Designing a minibinder against a bacterial plasmid maintenance system killer protein

The binder covers a mostly helical surface of its target, a bacterial plasmid maintenance system killer protein. Leucine, valine, alanine and tyrosine side chains give this surface nonpolar patches, with polar and charged residues among them and in the adjoining loops.

Target sequence: MENIKLEYKTKKIQNQCQDLKNARKKFGARIAEKLLALVNVLEAAENLQDINSLQVYHVHQLDGNRKNELALDIDGRKSQYRLIIRPLNQSDTAGDDVIRYYRGIEIISIEEVSKHYE

The binder has 64 residues and meets the target mainly through its first and third helices.

Starting binder sequence: MKNKEVRVLRRIVRRMKVRYSESDNPEEVKALVKILKALENDEVSDKDVKKLFSVIKDLIKKEQ

The predicted pose of the binder on its target:
């Protein structure tokens, strides 16, 4: 059984997700620690449905032109911070079964750490 | 706690235990072992889950 394969859109986001000091400079200590914890949890999961079954992250699809991207809560629903990801193994189309759609996602690109109210 | 969430948490905790088993973090690794036993015995509570995420955060902080 294999884990989710993580890729990164840019070296900048990769450094933010892999280097606590870099993340702390950008987001402060609390968000940086939560971000790296989420990345570790992603690396331990088999597919995105594993993450979706963890209510703390509240996996959801973005609107409009970003419909192929998903958002994960970094520090709960009250926090402004979201981790934005994009599925890369597109063997399945989204249908009426979201659980089956997430179960098929095993390769993702981390796109950005978004602050909605900035 | 739902059975699917327990199975996912068990997998995550096992991987975290392996990842940090060689680190100098005996209290955190002990906590992972205890939480894993609770998950394996279907005795895990919501407080255990909050503890798990706290332990993961502490390990990341110490190992960076």
């Amino acid at each position: 059984m294999e884990n989710i394969k993580l890729e990164y859109k840019t070296k900048k986001i990769q450094n933010q997700c892999q280097d606590l000091k870099n993340a702390r400079k950008k987001f402060g200590a609390r968000i940086a620690e939560k971000l790296l914890a989420l990345v570790n949890v992603l690396e331990a999961a088999e597919n995105l449905q594993d993450i979706n079954s963890l209510q703390v992250y509240h996996v959801h699809q973005l609107d409009g032109n970003r419909k192929n991207e998903l958002a994960l809560d970094i520090d709960g629903r009250k926090s402004q911070y979201r981790l934005i990801i994009r599925p890369l193994n597109q063997s399945d189309t989204a249908g009426d079964d979201v659980i089956r759609y997430y179960r098929g996602i095993e390769i993702i690109s981390i796109e950005e750490v978004s602050k909605h109210y900035e | 706690m739902k059975n699917k969430e327990v199975r996912v948490l068990r997998r995550i905790v096992r991987r975290m235990k392996v990842r940090y088993s060689e680190s100098d973090n005996p209290e955190e690794v002990k906590a992972l072992v205890k939480i894993l036993k609770a998950l394996e015995n279907d005795e895990v509570s919501d407080k255990d889950v909050k503890k798990l995420f706290s332990v993961i955060k502490d390990l990341i902080k110490k190992e960076q």

All structures and effects here are computed rather than measured, with each effect coming from a comparison of predicted interfaces. Every variant is made from the best design so far, called the parent, and judged against it. Residues belong to the binder unless identified as the target's.

1. What does K61F do in helix 3, where the lysine lies against target E33 and forms a salt bridge with it? Prediction: The variant scores below the parent. It has no reliable pose, so its contacts are unknown, but phenylalanine cannot pair with a negative charge, which may explain the loss.

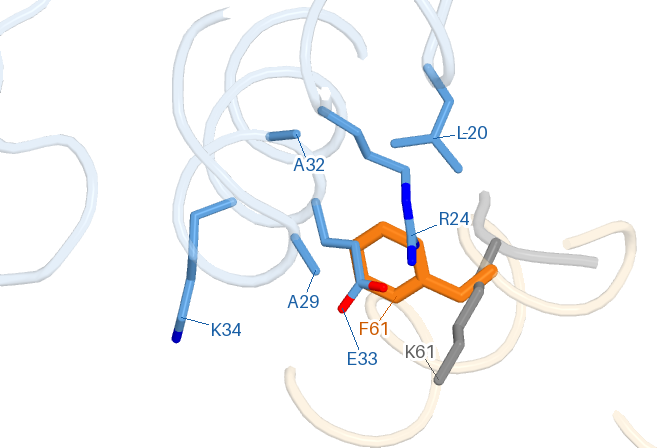
K61F laid onto the parent's pose near target L20, R24 and E33, with the old side chain gray, the new one orange and target residues blue. Only one of the repeated predictions is pictured each time, with dashes for its possible hydrogen bonds; the text goes by what most predictions agree on, which may be fewer bonds.

2. How does R11H/F53Y fare, given that R11 in helix 1 forms a salt bridge with target E46 and F53 in helix 3 rests on target Y57? Prediction: The pair is predicted to be neutral, and the parent stays. H11 touches target E46 without the bridge, Y53 only grazes target V56 and Y57, and E5 gains a hydrogen bond to the backbone of target Q55. Gains and losses may roughly cancel.

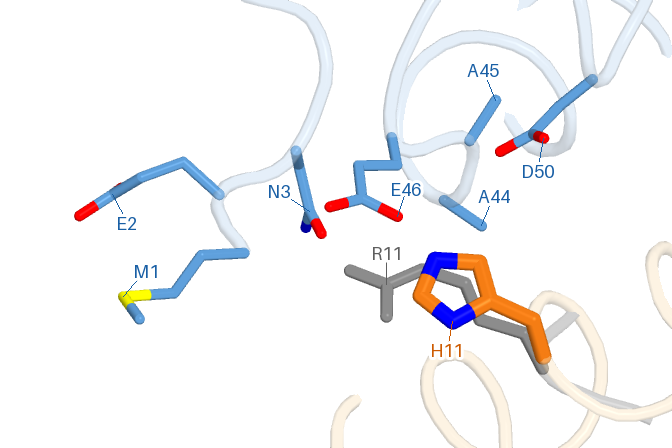
R11H beside target E46 and D50.

3. In helix 1, R15 hydrogen-bonds to target N3 and the backbone of target A44, and also leans on that alanine. What follows from R15K? Prediction: The replacement is predicted to stabilize the complex and is carried forward. K15 keeps these contacts and adds packing against target N3. Perhaps lysine's smaller charged tip fits this spot more easily.

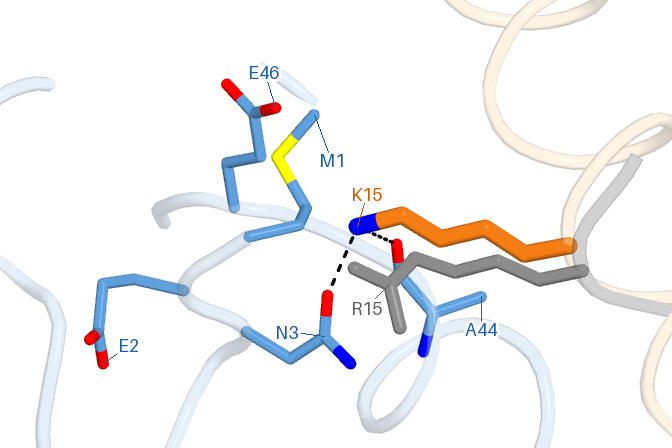
R15K with target N3, A44 and E46.

4. M16 in helix 1 sits against target N40 and V41. What is the effect of M16F? Prediction: It is predicted to strengthen binding greatly, and the variant becomes the parent. F16 touches the same residues. Elsewhere, E5 gains contacts with target S53 and Q55, and F53 with target V56, while a few others vanish, including the salt bridge from R19 to target E43. The rigid ring may fill the space better and settle both helices.

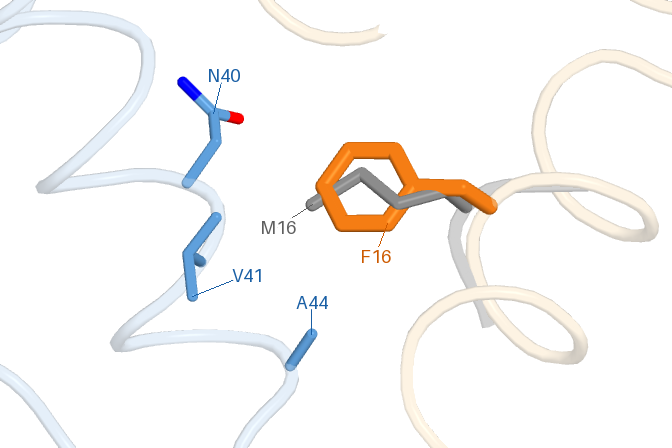
M16F among target N40, V41 and A44.

5. What happens with F16L/K61N, which replaces the ring on target N40 and V41 and the lysine paired with target E33? Prediction: This variant scores far below the parent. L16 makes only faint contact with target N40 and A44, N61 hydrogen-bonds to target R24 and E33, and F53 loses its packing on target V56 and Y57. Poorer packing and the missing salt bridge could both contribute.

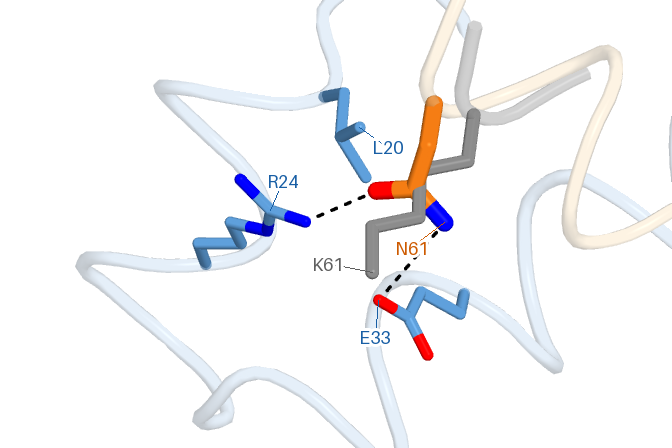
K61N with target L20, R24 and E33.

6. V8 in helix 1 contacts target D50 and L54, while I60 in helix 3 contacts target L36 and N40. How does V8K/I60R compare? Prediction: The pair is predicted to be strongly deleterious. No dependable binding arrangement emerges. Both replacements put long, charged side chains beside target leucines, a likely mismatch, though their separate effects are unknown.

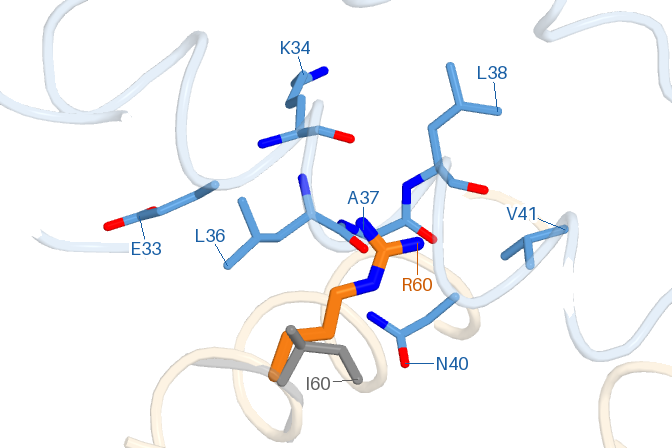
I60R laid onto the parent's pose near target L36, A37 and N40.

7. What comes of V8R/Q64I? V8 meets target D50 and L54, and Q64, at the binder's tail, touches target L20 and L36 and hydrogen-bonds to the former's backbone. Prediction: The replacements are predicted to destabilize the complex severely. The binder cannot be placed with confidence. Arginine may suit the valine's site poorly, and isoleucine's side chain cannot form a hydrogen bond, so either could be responsible.

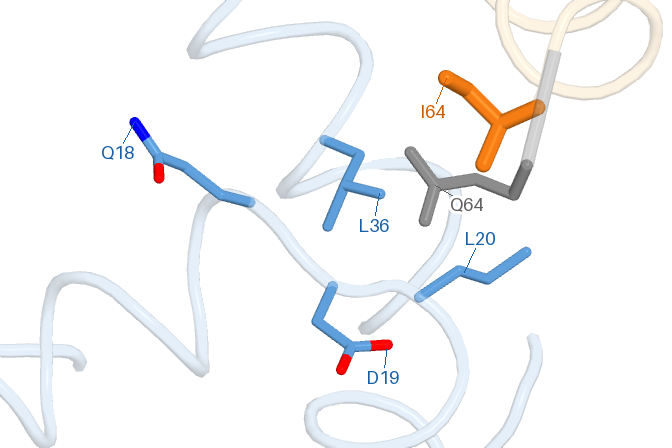
Q64I laid onto the parent's pose near target L20 and L36.

8. R19 in helix 1 hydrogen-bonds to target N40. What does R19Q change? Prediction: It is predicted to weaken binding sharply. Q19 finds no lasting partner, E5 loses its contacts with target S53 and Q55, and K15 trades its hydrogen bond to target N3 for one to the backbone of target E43. Glutamine is probably too short to hold this part of the helix in place.

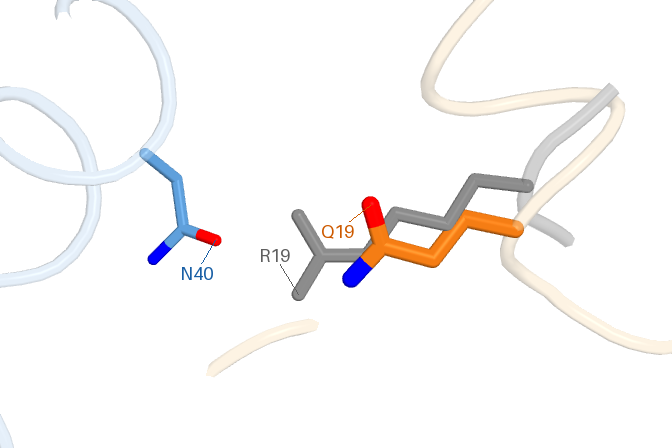
R19Q and target N40.

9. In helix 1, E5 lies along target S53 and L54 and hydrogen-bonds to the backbone of target Q55, while R11 forms salt bridges with target E46 and D50. Where does E5Q/R11M rank? Prediction: It scores far below the parent. Its pose is uncertain. Methionine cannot pair with the two acidic residues, which is a plausible cause, but E5Q may share the blame.

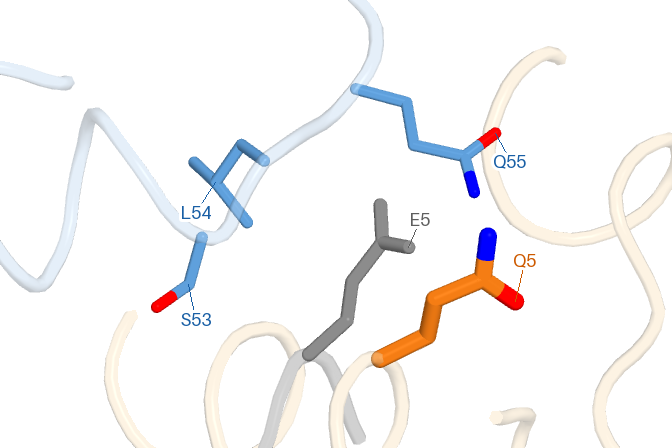
E5Q laid onto the parent's pose near target S53, L54 and Q55.

10. What is the result of E5Y/K61R, which changes the glutamate beside target S53, L54 and Q55 and the lysine bridged to target E33? Prediction: Together they are predicted to be highly deleterious. No trustworthy contacts can be read. Tyrosine might be too bulky at position 5, or arginine, though still positive, might sit poorly near target R24.

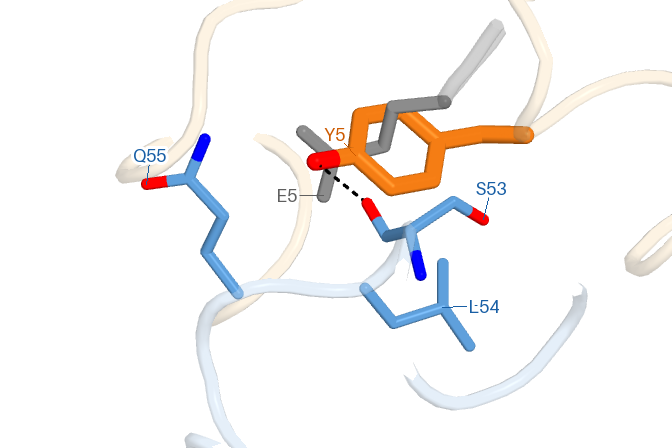
E5Y beside target S53, L54 and Q55.

11. F53 rests on target V56 and Y57, and Q64 engages target L20 and L36. How does the complex respond to F53H/Q64N? Prediction: The pair is predicted to destabilize it greatly. H53 touches target A37 and Y57 and hydrogen-bonds to the tyrosine, but N64 only brushes target D19 and L20. L9 also loses target L54, and R19 its bond to target N40. The new contacts apparently cannot offset losses spread across the interface.

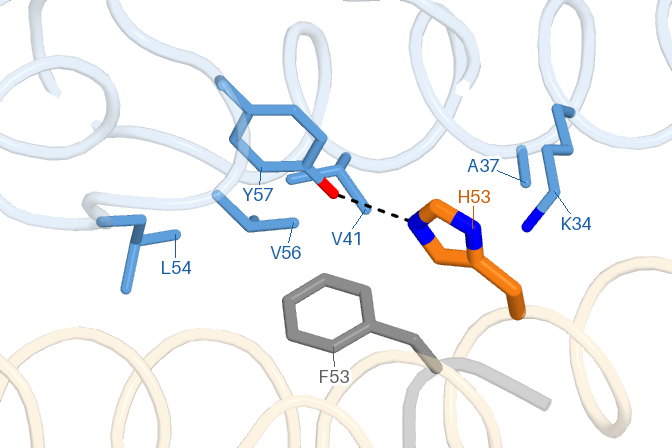
F53H with target A37, V56 and Y57.

12. What does R11P/F53Y do, replacing the arginine paired with target E46 and D50 and the ring on target V56 and Y57? Prediction: The variant scores far below the parent. It lacks a well-defined pose. Proline removes the charge and tends to break helices, making it the likelier cause, especially as F53Y was tolerated in variant 2. That variant had a different parent and a second replacement, however.

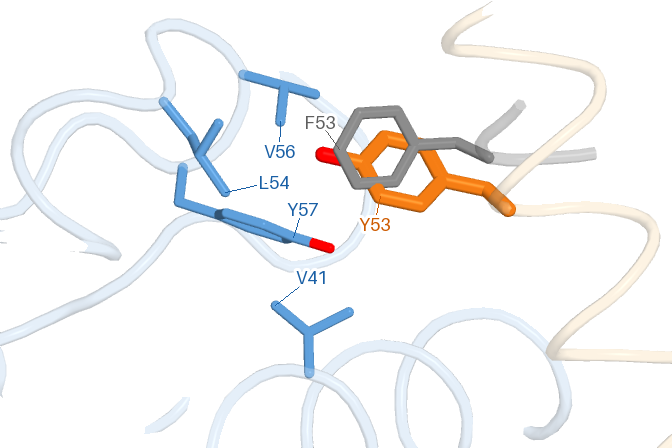
F53Y near target V41, L54, V56 and Y57.

13. I12 in helix 1 makes only light contact with target V41, A44 and L54. What happens with I12E? Prediction: This single replacement is predicted to weaken binding drastically. No convincing pose is found. All three target neighbors are nonpolar, so glutamate would probably be shielded from water without a partner for its charge. Even a lightly packed position can demand a particular chemistry.

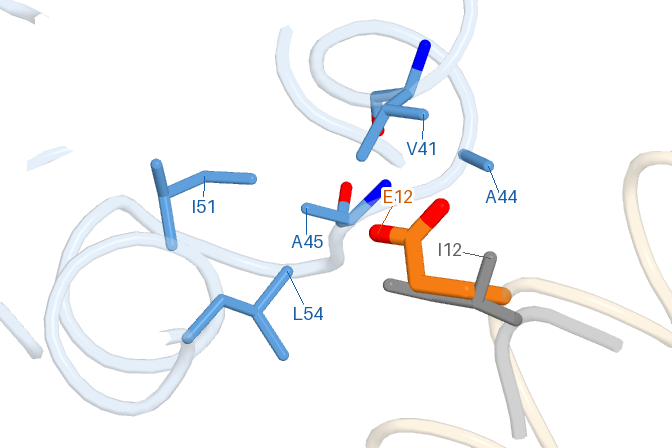
I12E laid onto the parent's pose among target V41, A44 and L54.

14. How does V8I/K61P fare, altering the valine on target D50 and L54 and the lysine paired with target E33? Prediction: The combination is predicted to be strongly deleterious. The binder's placement is unresolved. Proline removes the salt bridge and may distort the end of helix 3, while the effect of the chemically milder V8I cannot be separated out.

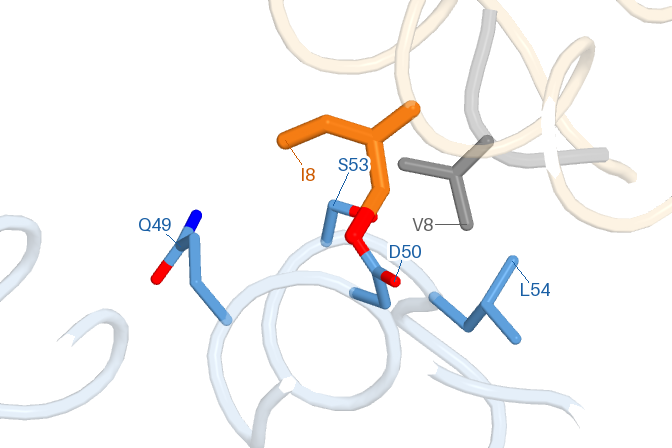
V8I beside target D50, S53 and L54.

15. What does R19K do where arginine hydrogen-bonds to target N40? Prediction: It scores below the parent. K19 keeps that bond and I60 gains contact with target A37, so the contacts do not explain the drop. Since glutamine costs more than lysine, length and positive charge may both help, with arginine perhaps offering the best bonding geometry.

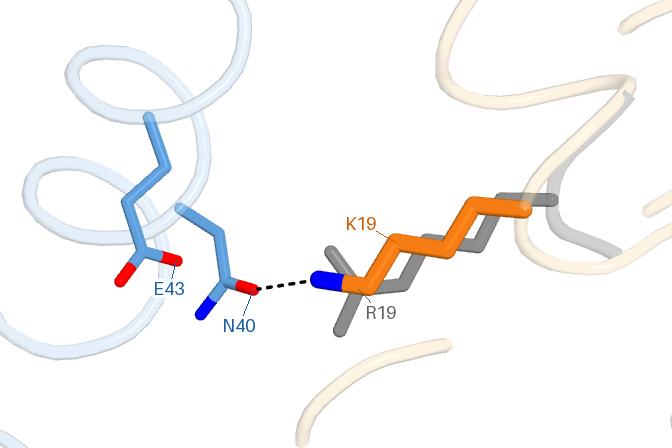
R19K with target N40 and E43.

16. K4 in helix 1 lies near the positive charge of target R103, and K57 in helix 3 leans on target E33. What is the effect of K4E/K57Q? Prediction: The pair is predicted to be beneficial, and both replacements enter the parent. E4 packs against target S53, while Q57 touches and hydrogen-bonds to target K34. Removing positive charges near target R103 and K34 plausibly eases repulsion, though neither replacement can be credited alone.

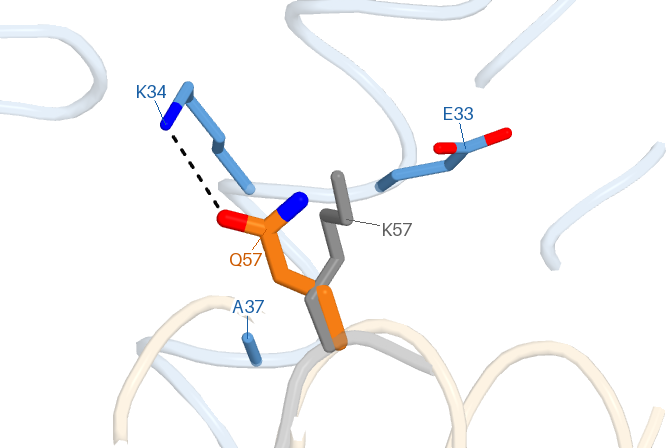
K57Q near target E33, K34 and A37.

17. In this parent, K61 touches target L20 and E33, forms a salt bridge with the latter and sits near the like charge of target R24. How does K61F fare here? Prediction: It is predicted to destabilize the complex by a wide margin. F61 still touches target L20 and E33, and I60 gains target A37. With packing preserved, the missing salt bridge is the likeliest explanation.

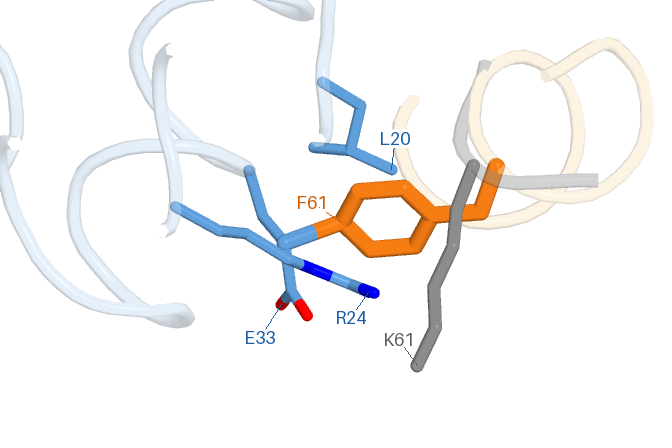
K61F with target L20, R24 and E33.

18. What about K61Y, at the same lysine beside target L20, R24 and E33? Prediction: The variant scores below the parent. Y61 rests on target L20 but no longer engages target E33, and packing shifts around target A37, V41 and A44. As with phenylalanine, the lost charge pair seems to outweigh any relief from repulsion by target R24.

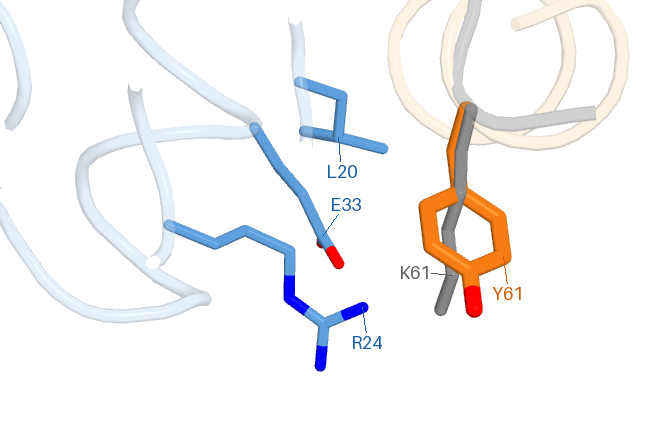
K61Y beside target L20, R24 and E33.

19. I60 lies against target L36 and N40. What follows from I60V? Prediction: The replacement is predicted to be neutral, so the parent keeps isoleucine. V60 reaches the same two residues, suggesting that a slightly smaller branched, nonpolar side chain serves about equally well.

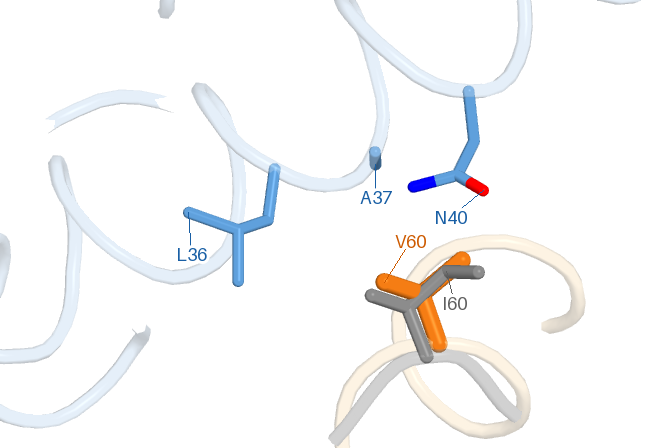
I60V with target L36, A37 and N40.

The best design is variant 16, which carries K4E/R15K/M16F/K57Q. It scores far above the starting binder, and its interface is predicted with confidence.

Final binder sequence: MKNEEVRVLRRIVRKFKVRYSESDNPEEVKALVKILKALENDEVSDKDVKKLFSVIQDLIKKEQ

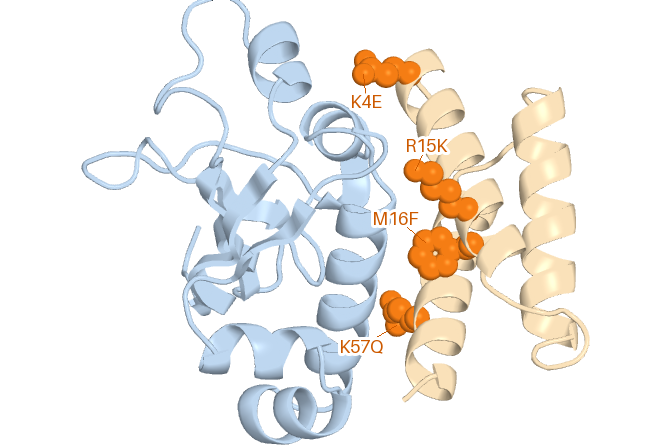
The whole final complex, with the target pale blue, the binder pale orange and the side chains that differ from the start as orange spheres.

Against this target, the predictions favor a nonpolar core shared between two binder helices. Helix 1 places V8 and L9 on target L54, I12 near target V41 and A44, and F16, the replacement with the largest predicted gain, against target N40. Helix 3 places F53 on target V56 and Y57, I56 on target A37 and V41, and isoleucine or valine at position 60 on target L36 and N40.

Around that core, the predictions favor lysine at 15 for target N3 and A44, arginine at 19 for target N40, and lysine at 61 for target E33. Support is less direct for residues changed only in pairs: E4 and Q57 in place of lysines near target R103 and K34, R11 by target E46 and D50, and E5 and Q64 bonding to the target's backbone. The predictions argue against charge at position 12, a shorter side chain at 19 and aromatic rings at 61. More tentatively, they also disfavor positive charges at 8 and 60 and proline in either contacting helix.